# Shaping a nanobody against a sigma-70 region 4 protein

The target is an RNA polymerase sigma-70 region 4 domain-containing protein from *Selenomonas*.

Target sequence: MTAKEYLRHIRDAESDLRSAEADYQRARDDVMNLKAIEYDKDKVSNSHIGDLSDAIAALEKYAERVNAKWDELIAMREEAKERIGEIADGRYREVLMRRYIWGESWEYIAVGMGYSFRQVTRLHGGALRAIAEKMS

Starting nanobody, numbered sequentially along the chain: QVQLQESGGGLVQPGGSLRLSCTASESIDDIVFMGWYRQISGKERELVARINIDFDIADYSDSVKGRFTITRDNTKNTVYLQMNSLKRGDTAVYYCNAYEYSNYQYQSIWGQGTQVTVSS

Modelled complex:
């Protein structure tokens, strides 16, 4: 796995977490809707009882996934921060922290560090090589 | 800066119950998880229970499932740990913990710890 792929996985994990949260929210809404039907006293069918049971099982599965995805994201970010912290060059550490940990745009990074875009791009290439040495 | 205030520990007989509380000093909007870890003498700190603040999803260690229940009071920035059917092996210092996510950074915030002693 390349250093750039490694750092992009943090973004993928954030997207996966948001998807898991959306799935959980939808599953919770399904349970709430089926429970609202149950409070309607006219009829509760066997298929309704089975549908509610299935919806509760799905909700439990998605709930486990939400917390698991948070654990994955936190672990990946903490590992990346630790590896970035081991890089000797302070400029390499700063560009990686700003881009991949703090989520800043390249334009904002250039302004904040006092560099041209070209200088930031070159610095980023060096920083990727430096973190790649910490990944073995 | 969020600070955590704990209460509710003490001495109890085996089979007894205690309720721990933990109150955050400020809004918990940036907090992902609140809950408890414990440190049994001579061992490392271990998860007991936690709750995902946004979704009220609770996790428990296997050793406490079915005996402990974590809940929260949304109006008071407070979580509670109801500890039932206590065993001598539950004797530990219990630490409230909050995982905060702010500005793309995660940090753990710890309470001072509260002693729970299960002894006849």
């Amino acid at each position: 796995m390349t250093a750039k792929e490694y750092l992009r996985h943090i973004r993928d994990a954030e997207s996966d977490l948001r998807s898991a949260e959306a799935d959980y929210q939808r599953a919770r809404d399904d349970v709430m809707n089926l429970k609202a039907i149950e409070y309607d006293k006219d009829k509760v069918s066997n298929s309704h009882i089975g549908d509610l049971s299935d919806a509760i099982a799905a909700l439990e599965k998605y709930a486990e996934r939400v917390n698991a995805k948070w654990d994955e994201l936190i672990a990946m970010r903490e590992e990346a921060k630790e590896r970035i912290g081991e890089i000797a060059d302070g400029r390499y550490r700063e560009v990686l922290m700003r881009r991949y940990i703090w989520g800043e745009s390249w334009e904002y990074i250039a302004v904040g560090m006092g560099y041209s875009f070209r200088q930031v791009t070159r610095l980023h290439g060096g920083a990727l090589r430096a973190i790649a040495e910490k990944m073995s | 800066q969020v600070q955590l205030q704990e209460s509710g520990g003490g001495l109890v007989q085996p089979g007894g119950s205690l309720r721990l509380s933990c109150t955050a000093s400020e809004s918990i909007d940036d907090i992902v998880f609140m809950g408890w870890y414990r440190q049994i003498s001579g061992k490392e700190r271990e998860l007991v229970a936690r709750i995902n603040i946004d979704f009220d999803i609770a996790d428990y260690s296997d050793s406490v499932k079915g005996r402990f229940t974590i809940t929260r009071d949304n109006t008071k920035n407070t979580v509670y740990l109801q500890m039932n059917s206590l065993k001598r092996g539950d004797t530990a210092v219990y630490y409230c913990n909050a995982y905060e996510y702010s500005n793309y950074q995660y940090q753990s915030i710890w309470g001072q710890g509260t002693q729970v002693t299960v002894s006849s």

Every structure and every shift in binding described here is a computational prediction, unconfirmed by measurement.

## The CDR2 and CDR3 loops

What happens when the binder takes Arg50→Thr + Asn52→Arg + Tyr106→Trp? It ranks far worse than the starting design, our reference until something outranks it. In CDR2 of the reference, Arg50 forms a salt bridge with target Asp71 and Asn52 hydrogen-bonds to target Asn67, while Tyr106 in CDR3 lies against target Trp70, Ile74 and Arg77. The variant cannot be placed reliably, so the lost charge and the added bulk are both only suspects.

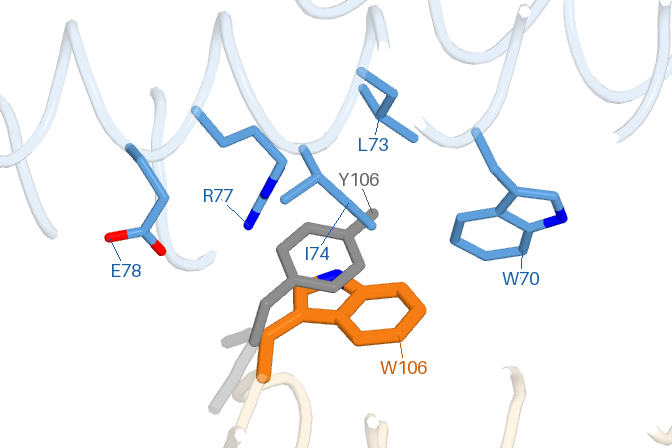
Tyr106→Trp overlaid on the reference pose, with the old side chain gray, the new one orange, and target residues including Trp70, Ile74 and Arg77 blue. In every panel, a dashed line is a polar contact in that particular model; the text goes by what most predictions agree on, which may be fewer bonds.

How does Arg50→Lys + Ile57→Gly + Tyr101→Leu fare? It is predicted to impair binding severely, and no dependable complex emerges. Lysine keeps the charge facing target Asp71, though with less reach, and binder Tyr101 only grazes target Arg77 to begin with. Glycine, however, removes the side chain that nestles among target Tyr24, Ala63, Val66 and Asn67, which may be the heaviest cost.

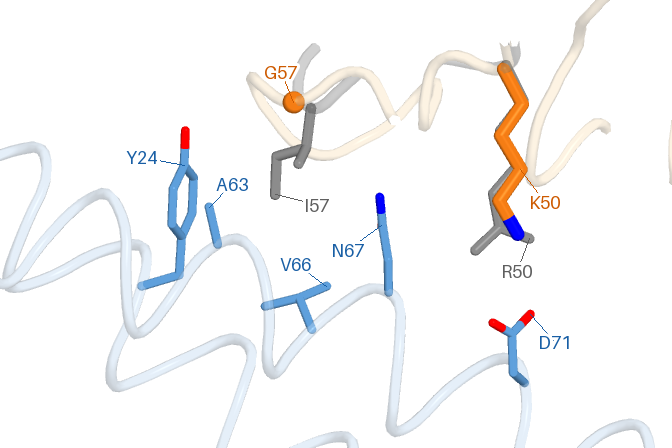
Ile57→Gly and Arg50→Lys on the reference pose, with target Tyr24, Ala63, Val66, Asn67 and Asp71.

What about Tyr104→Gly alone, in CDR3? The model predicts diminished binding. The tyrosine rests against target Trp102, whereas glycine meets that residue through a backbone hydrogen bond. Apparently the bond does not make up for the lost ring, and glycine may also loosen the loop.

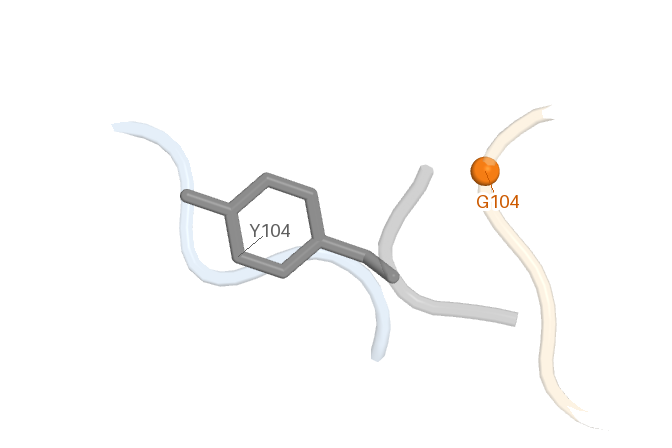
Tyr104→Gly, with the reference binder laid onto the new pose and no target residue near enough to draw.

Where does Ile57→Thr + Gln105→Asn + Tyr106→Phe land? It ranks far below the reference, with no trustworthy pose. Each replacement looks modest, but threonine brings a hydroxyl to the largely nonpolar patch around target Val66, asparagine shortens a side chain that just brushes target Trp102, and phenylalanine strips the hydroxyl from the ring beside target Trp70. Their effects cannot be separated.

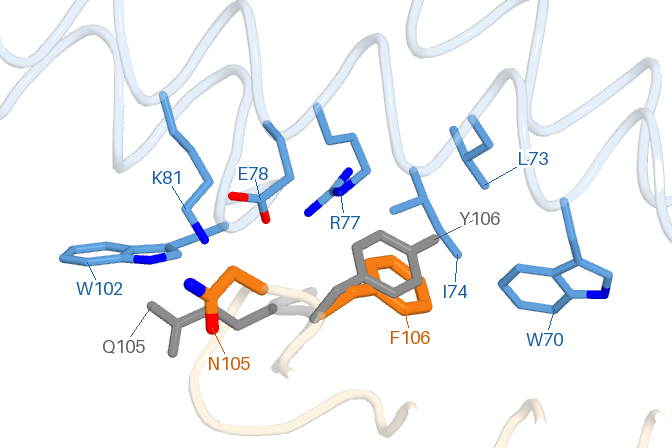
Tyr106→Phe and Gln105→Asn on the reference pose, near target Trp70, Arg77, Lys81 and Trp102.

And Ser108→Asn, further along CDR3? Predicted binding stays about the same, so the reference stands. Neither side chain keeps up any contact with the target, which probably explains the indifference.

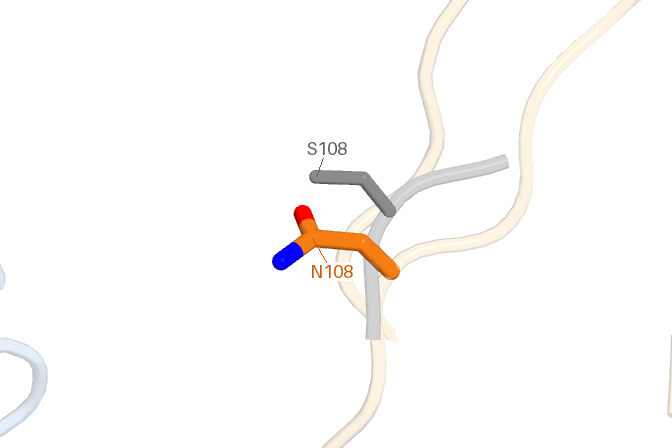
Ser108→Asn, with no target residue close enough to show.

What follows from Phe55→Asp + Ile57→Arg + Tyr101→Phe? The trio is predicted to destabilize the complex greatly. In the reference, Phe55 leans on target Glu21 and Tyr24, and Ile57 shares that tyrosine. The variant has no credible geometry to inspect, but aspartate could repel Glu21, and arginine would be costly to bury. The replacement at peripheral position 101 seems less likely to matter.

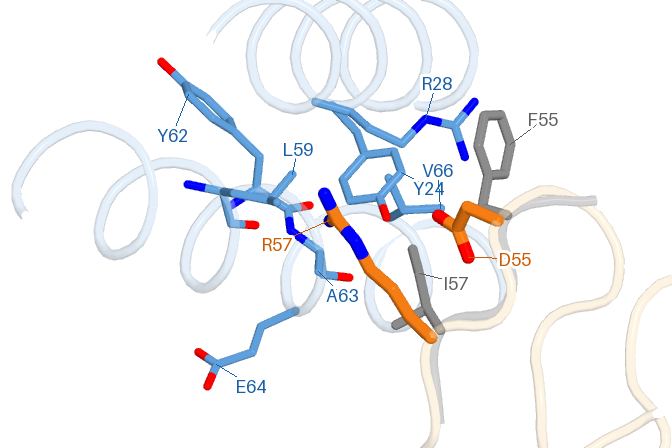
Ile57→Arg and Phe55→Asp on the reference pose, with target Tyr24, Arg28, Ala63 and Val66.

Suppose Val32→Ile + Tyr104→Gly are made together: what then? The pair ranks worse, and its placement is uncertain. Val32 in CDR1 touches target Trp70, and isoleucine adds bulk there. Since removing the Tyr104 ring from target Trp102 is already unfavorable alone, we learn only that isoleucine does not rescue it.

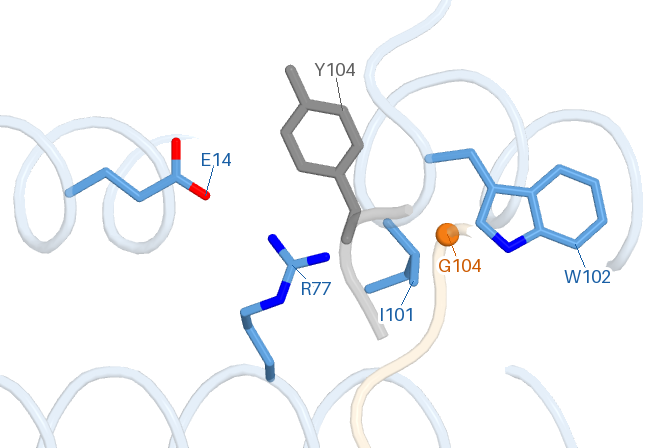
Tyr104→Gly on the reference pose, with target Glu14, Arg77, Ile101 and Trp102.

## The helical face around target Tyr24, Asn67 and Trp70

How does the target respond to an isomer, Ile57→Leu? This replacement is predicted to impair binding. Isoleucine reaches target Tyr24, Ala63, Val66 and Asn67, but leucine keeps only Ala63. Nearby, binder Asp59 loses both its hydrogen bond and its packing with Asn67. The two side chains are similarly hydrophobic, so this site appears to care about shape, including where the chain branches.

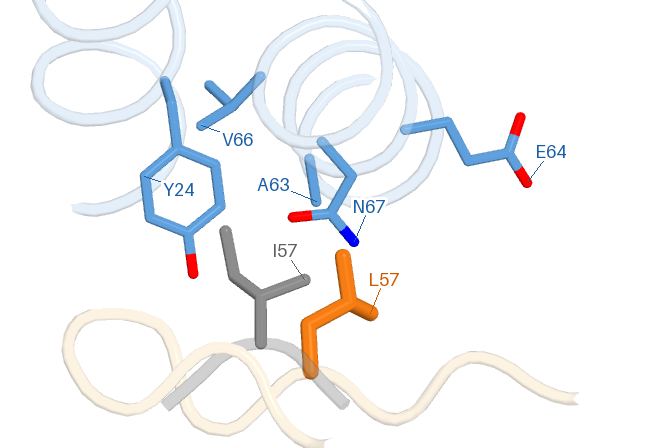
Ile57→Leu beside target Tyr24, Ala63, Val66 and Asn67.

What do we get from Phe33→Leu + Phe55→Leu? The pair is predicted to boost binding and becomes the reference. In CDR1, Leu33 keeps the contact with target Trp70 but gives up Asn67. In CDR2, Leu55 retains target Glu21 and Tyr24 and adds Gln25.

The changes spread. The backbone of binder Ala58 now hydrogen-bonds to target Asn67 in place of binder Asn52 and Asp59, and binder Tyr99 settles against Trp70. Meanwhile, binder Tyr104 eases away from target Trp102, and Asp59 comes near the like charge of target Asp71. Smaller side chains may let the binder seat better overall, though neither leucine can take the credit alone.

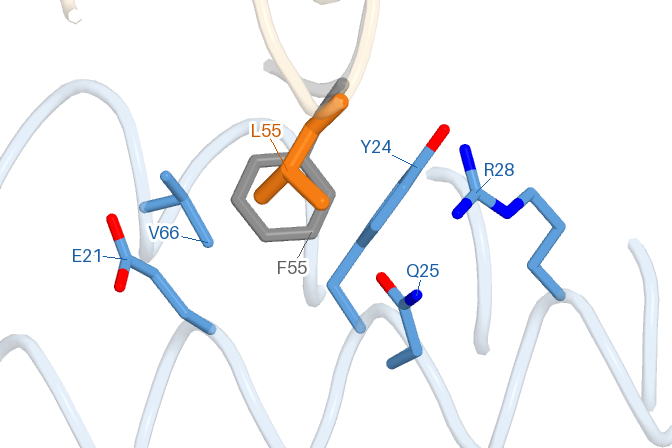
Phe55→Leu among target Glu21, Tyr24, Gln25 and Arg28.

From here, what does Leu33→Met + Arg50→Ser + Ile57→Arg do? It ranks far worse and finds no convincing pose. Methionine could plausibly still meet target Trp70, but serine cannot form the salt bridge with target Asp71, and arginine again puts a long, charged chain where isoleucine fits against target Tyr24, Ala63 and Val66.

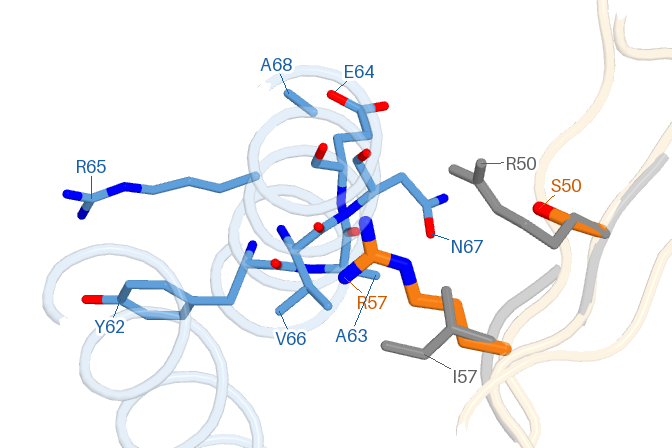
Ile57→Arg and Arg50→Ser on the reference pose, along target residues Tyr62 to Ala68.

And if the trial is Arg50→Ser + Tyr104→Ile? Binding is predicted to diminish sharply, and the binder's position is unresolved. Tyr104 only skims target Trp102 in this reference, so suspicion falls mainly on losing the salt bridge to target Asp71, although the trial does not isolate it.

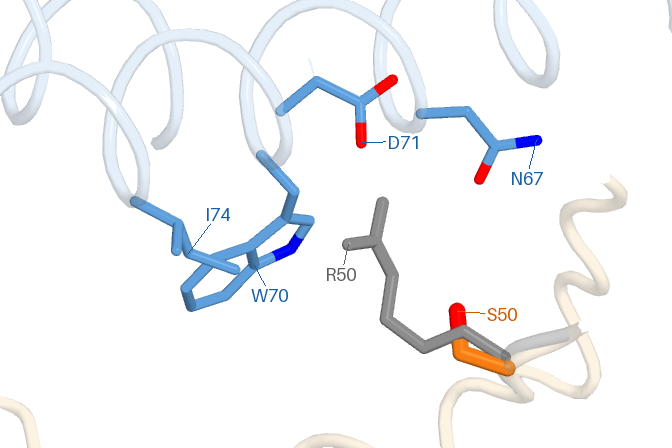
Arg50→Ser on the reference pose, facing target Asn67, Trp70, Asp71 and Ile74.

How about Leu33→Ile + Tyr106→Val? These are predicted to destabilize the complex strongly. Ile33 still meets target Trp70. But where Tyr106 hydrogen-bonds to target Arg18 and lies against Trp70 and Arg77, valine reaches only target Ile74. The binder shifts, and its Ala58 backbone lets go of target Asn67. A small aliphatic group seems unable to span the surface that tyrosine covers.

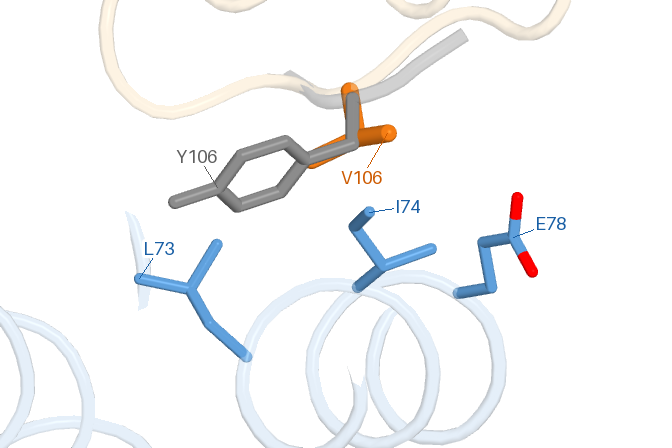
Tyr106→Val near target Leu73, Ile74 and Glu78, with the reference binder laid onto the new pose.

What is the effect of Asp59→Tyr + Gln105→Phe? The variant ranks worse. Tyr59 stays against target Asn67 and removes the negative charge near target Asp71, while Phe105, like glutamine, rests on target Trp102. Asn67 gains a hydrogen bond from binder Arg50 but loses the one to the binder's Ala58 backbone. That exchange may be unfavorable, but the contacts do not clearly explain the result.

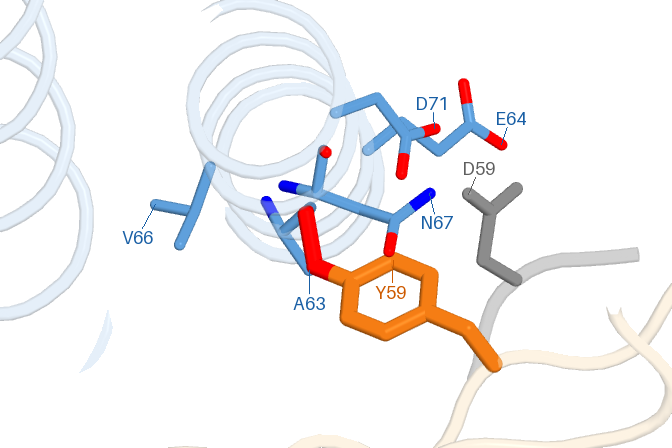
Asp59→Tyr near target Ala63, Glu64, Asn67 and Asp71.

## Around target Trp102 and the binder's loop edges

What does Gln105→Asp do by itself? It is predicted to improve binding, and it joins the reference. Glutamine simply lies against target Trp102. Aspartate keeps that contact, adds a hydrogen bond to it, and forms salt bridges with target Arg77 and Lys81. Here the gain belongs to a single replacement, most likely because a short, negatively charged side chain complements this basic patch.

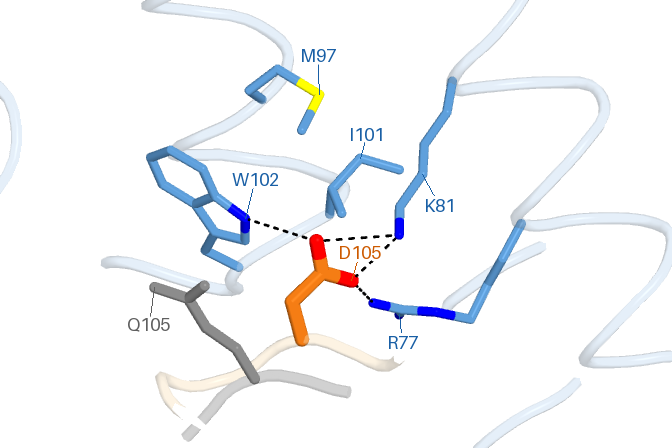
Gln105→Asp with target Arg77, Lys81 and Trp102.

What comes of changing all three loops, with Asp29→Ser + Ala58→Leu + Asn103→Gly? The combination ranks better, so all three are carried forward. The contacts offer no clear reason. Binder positions 29 and 103 have no lasting hold on the target before or after, and Leu58 makes the same backbone hydrogen bond to target Asn67 as alanine. An effect on loop shape or overall charge is possible.

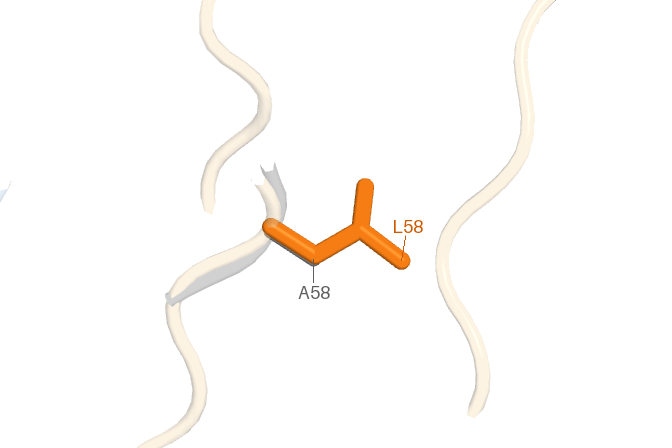
Ala58→Leu, with no target residue within drawing distance.

Which way does Asp105→Arg move the design? It is predicted to diminish binding. Arginine still touches target Trp102 and finds a salt bridge with target Glu104, but it gives up those with target Arg77 and Lys81 and approaches the positive charge of target Arg98. The binder's Tyr99, Tyr104 and Tyr106 all trade contacts too. A new salt bridge, it seems, need not repay what a charge reversal disturbs.

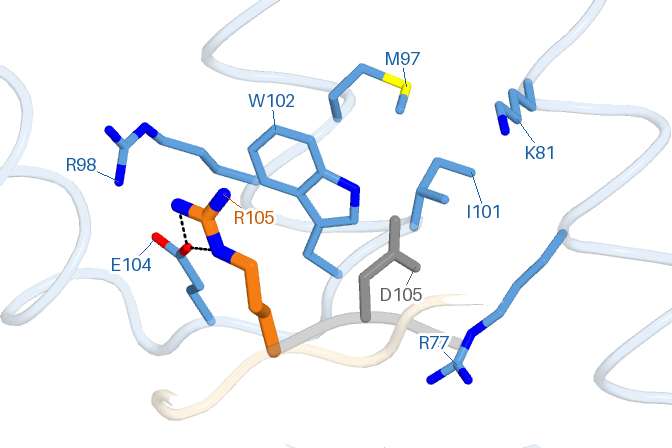
Asp105→Arg among target Arg77, Lys81, Arg98, Trp102 and Glu104.

## Across the face, from target Asp71 to Glu21

What should we expect of Arg50→Leu + Tyr106→Asn? It ranks far worse, and no reliable arrangement is found. Leucine has no charge to offer target Asp71. Asparagine is probably too short to stand in for Tyr106, which hydrogen-bonds to target Arg18, covers target Trp70 and Arg77, and holds target Lys81 through its backbone. Either loss could contribute.

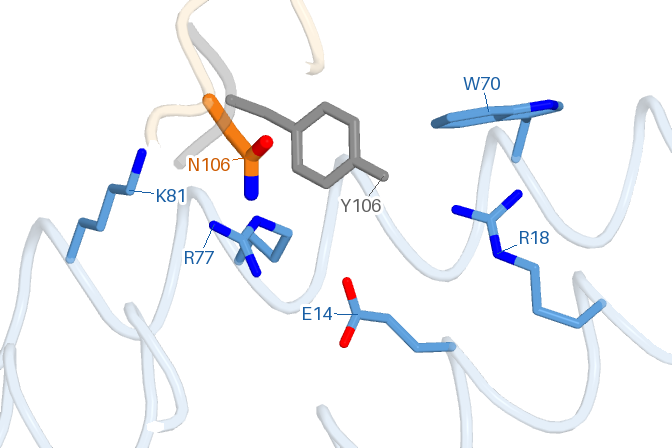
Tyr106→Asn on the reference pose, with target Arg18, Trp70, Arg77 and Lys81.

How does Leu55→Ile + Tyr104→Leu compare? The prediction is impaired binding. Leu55 spans target Glu21, Tyr24 and Gln25, whereas isoleucine keeps only Tyr24. Tyr104, which sits against target Trp102 again in this reference, gives way to a leucine that scarcely reaches target Ile101 and Trp102. Packing thins at both sites, and either may account for the decline.

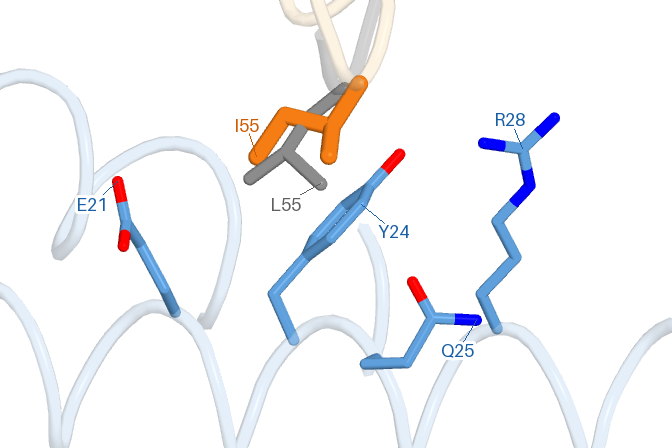
Leu55→Ile beside target Glu21, Tyr24, Gln25 and Arg28.

## The interface as a whole

The best design carries Asp29→Ser + Phe33→Leu + Phe55→Leu + Ala58→Leu + Asn103→Gly + Gln105→Asp. It ranks far better than the start, and its interface is modelled with confidence.

Final sequence: QVQLQESGGGLVQPGGSLRLSCTASESISDIVLMGWYRQISGKERELVARINIDLDILDYSDSVKGRFTITRDNTKNTVYLQMNSLKRGDTAVYYCNAYEYSGYDYQSIWGQGTQVTVSS

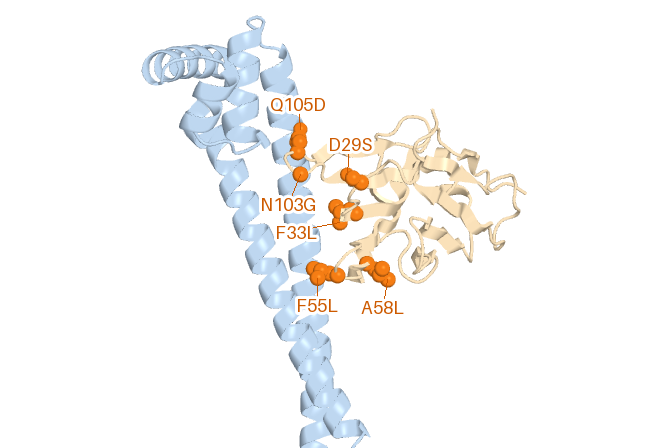
The final complex, with the target pale blue, the binder pale orange and the side chains that differ from the start as orange spheres.

So what does this target want from a binder? In CDR2, the predictions favor arginine at 50, paired with target Asp71, and well-fitted aliphatic side chains around target Tyr24: leucine at 55 and isoleucine at 57. Position 58 contributes a backbone hydrogen bond to target Asn67. Over target Trp70, the favored design gathers aliphatic Val32 and Leu33 and aromatic Tyr99 and Tyr106, the last also bonding to target Arg18. Beside target Trp102, the predictions favor tyrosine at 104 and aspartate at 105, whose charge meets target Arg77 and Lys81.

Single replacements argue against leucine at 57, glycine at 104 and arginine at 105. The predictions also discourage putting charge into the patch at 55 and 57, or replacing Arg50 or Tyr106. Every trial that does so ranks far worse, though always with other replacements alongside, so the cost of each remains an inference.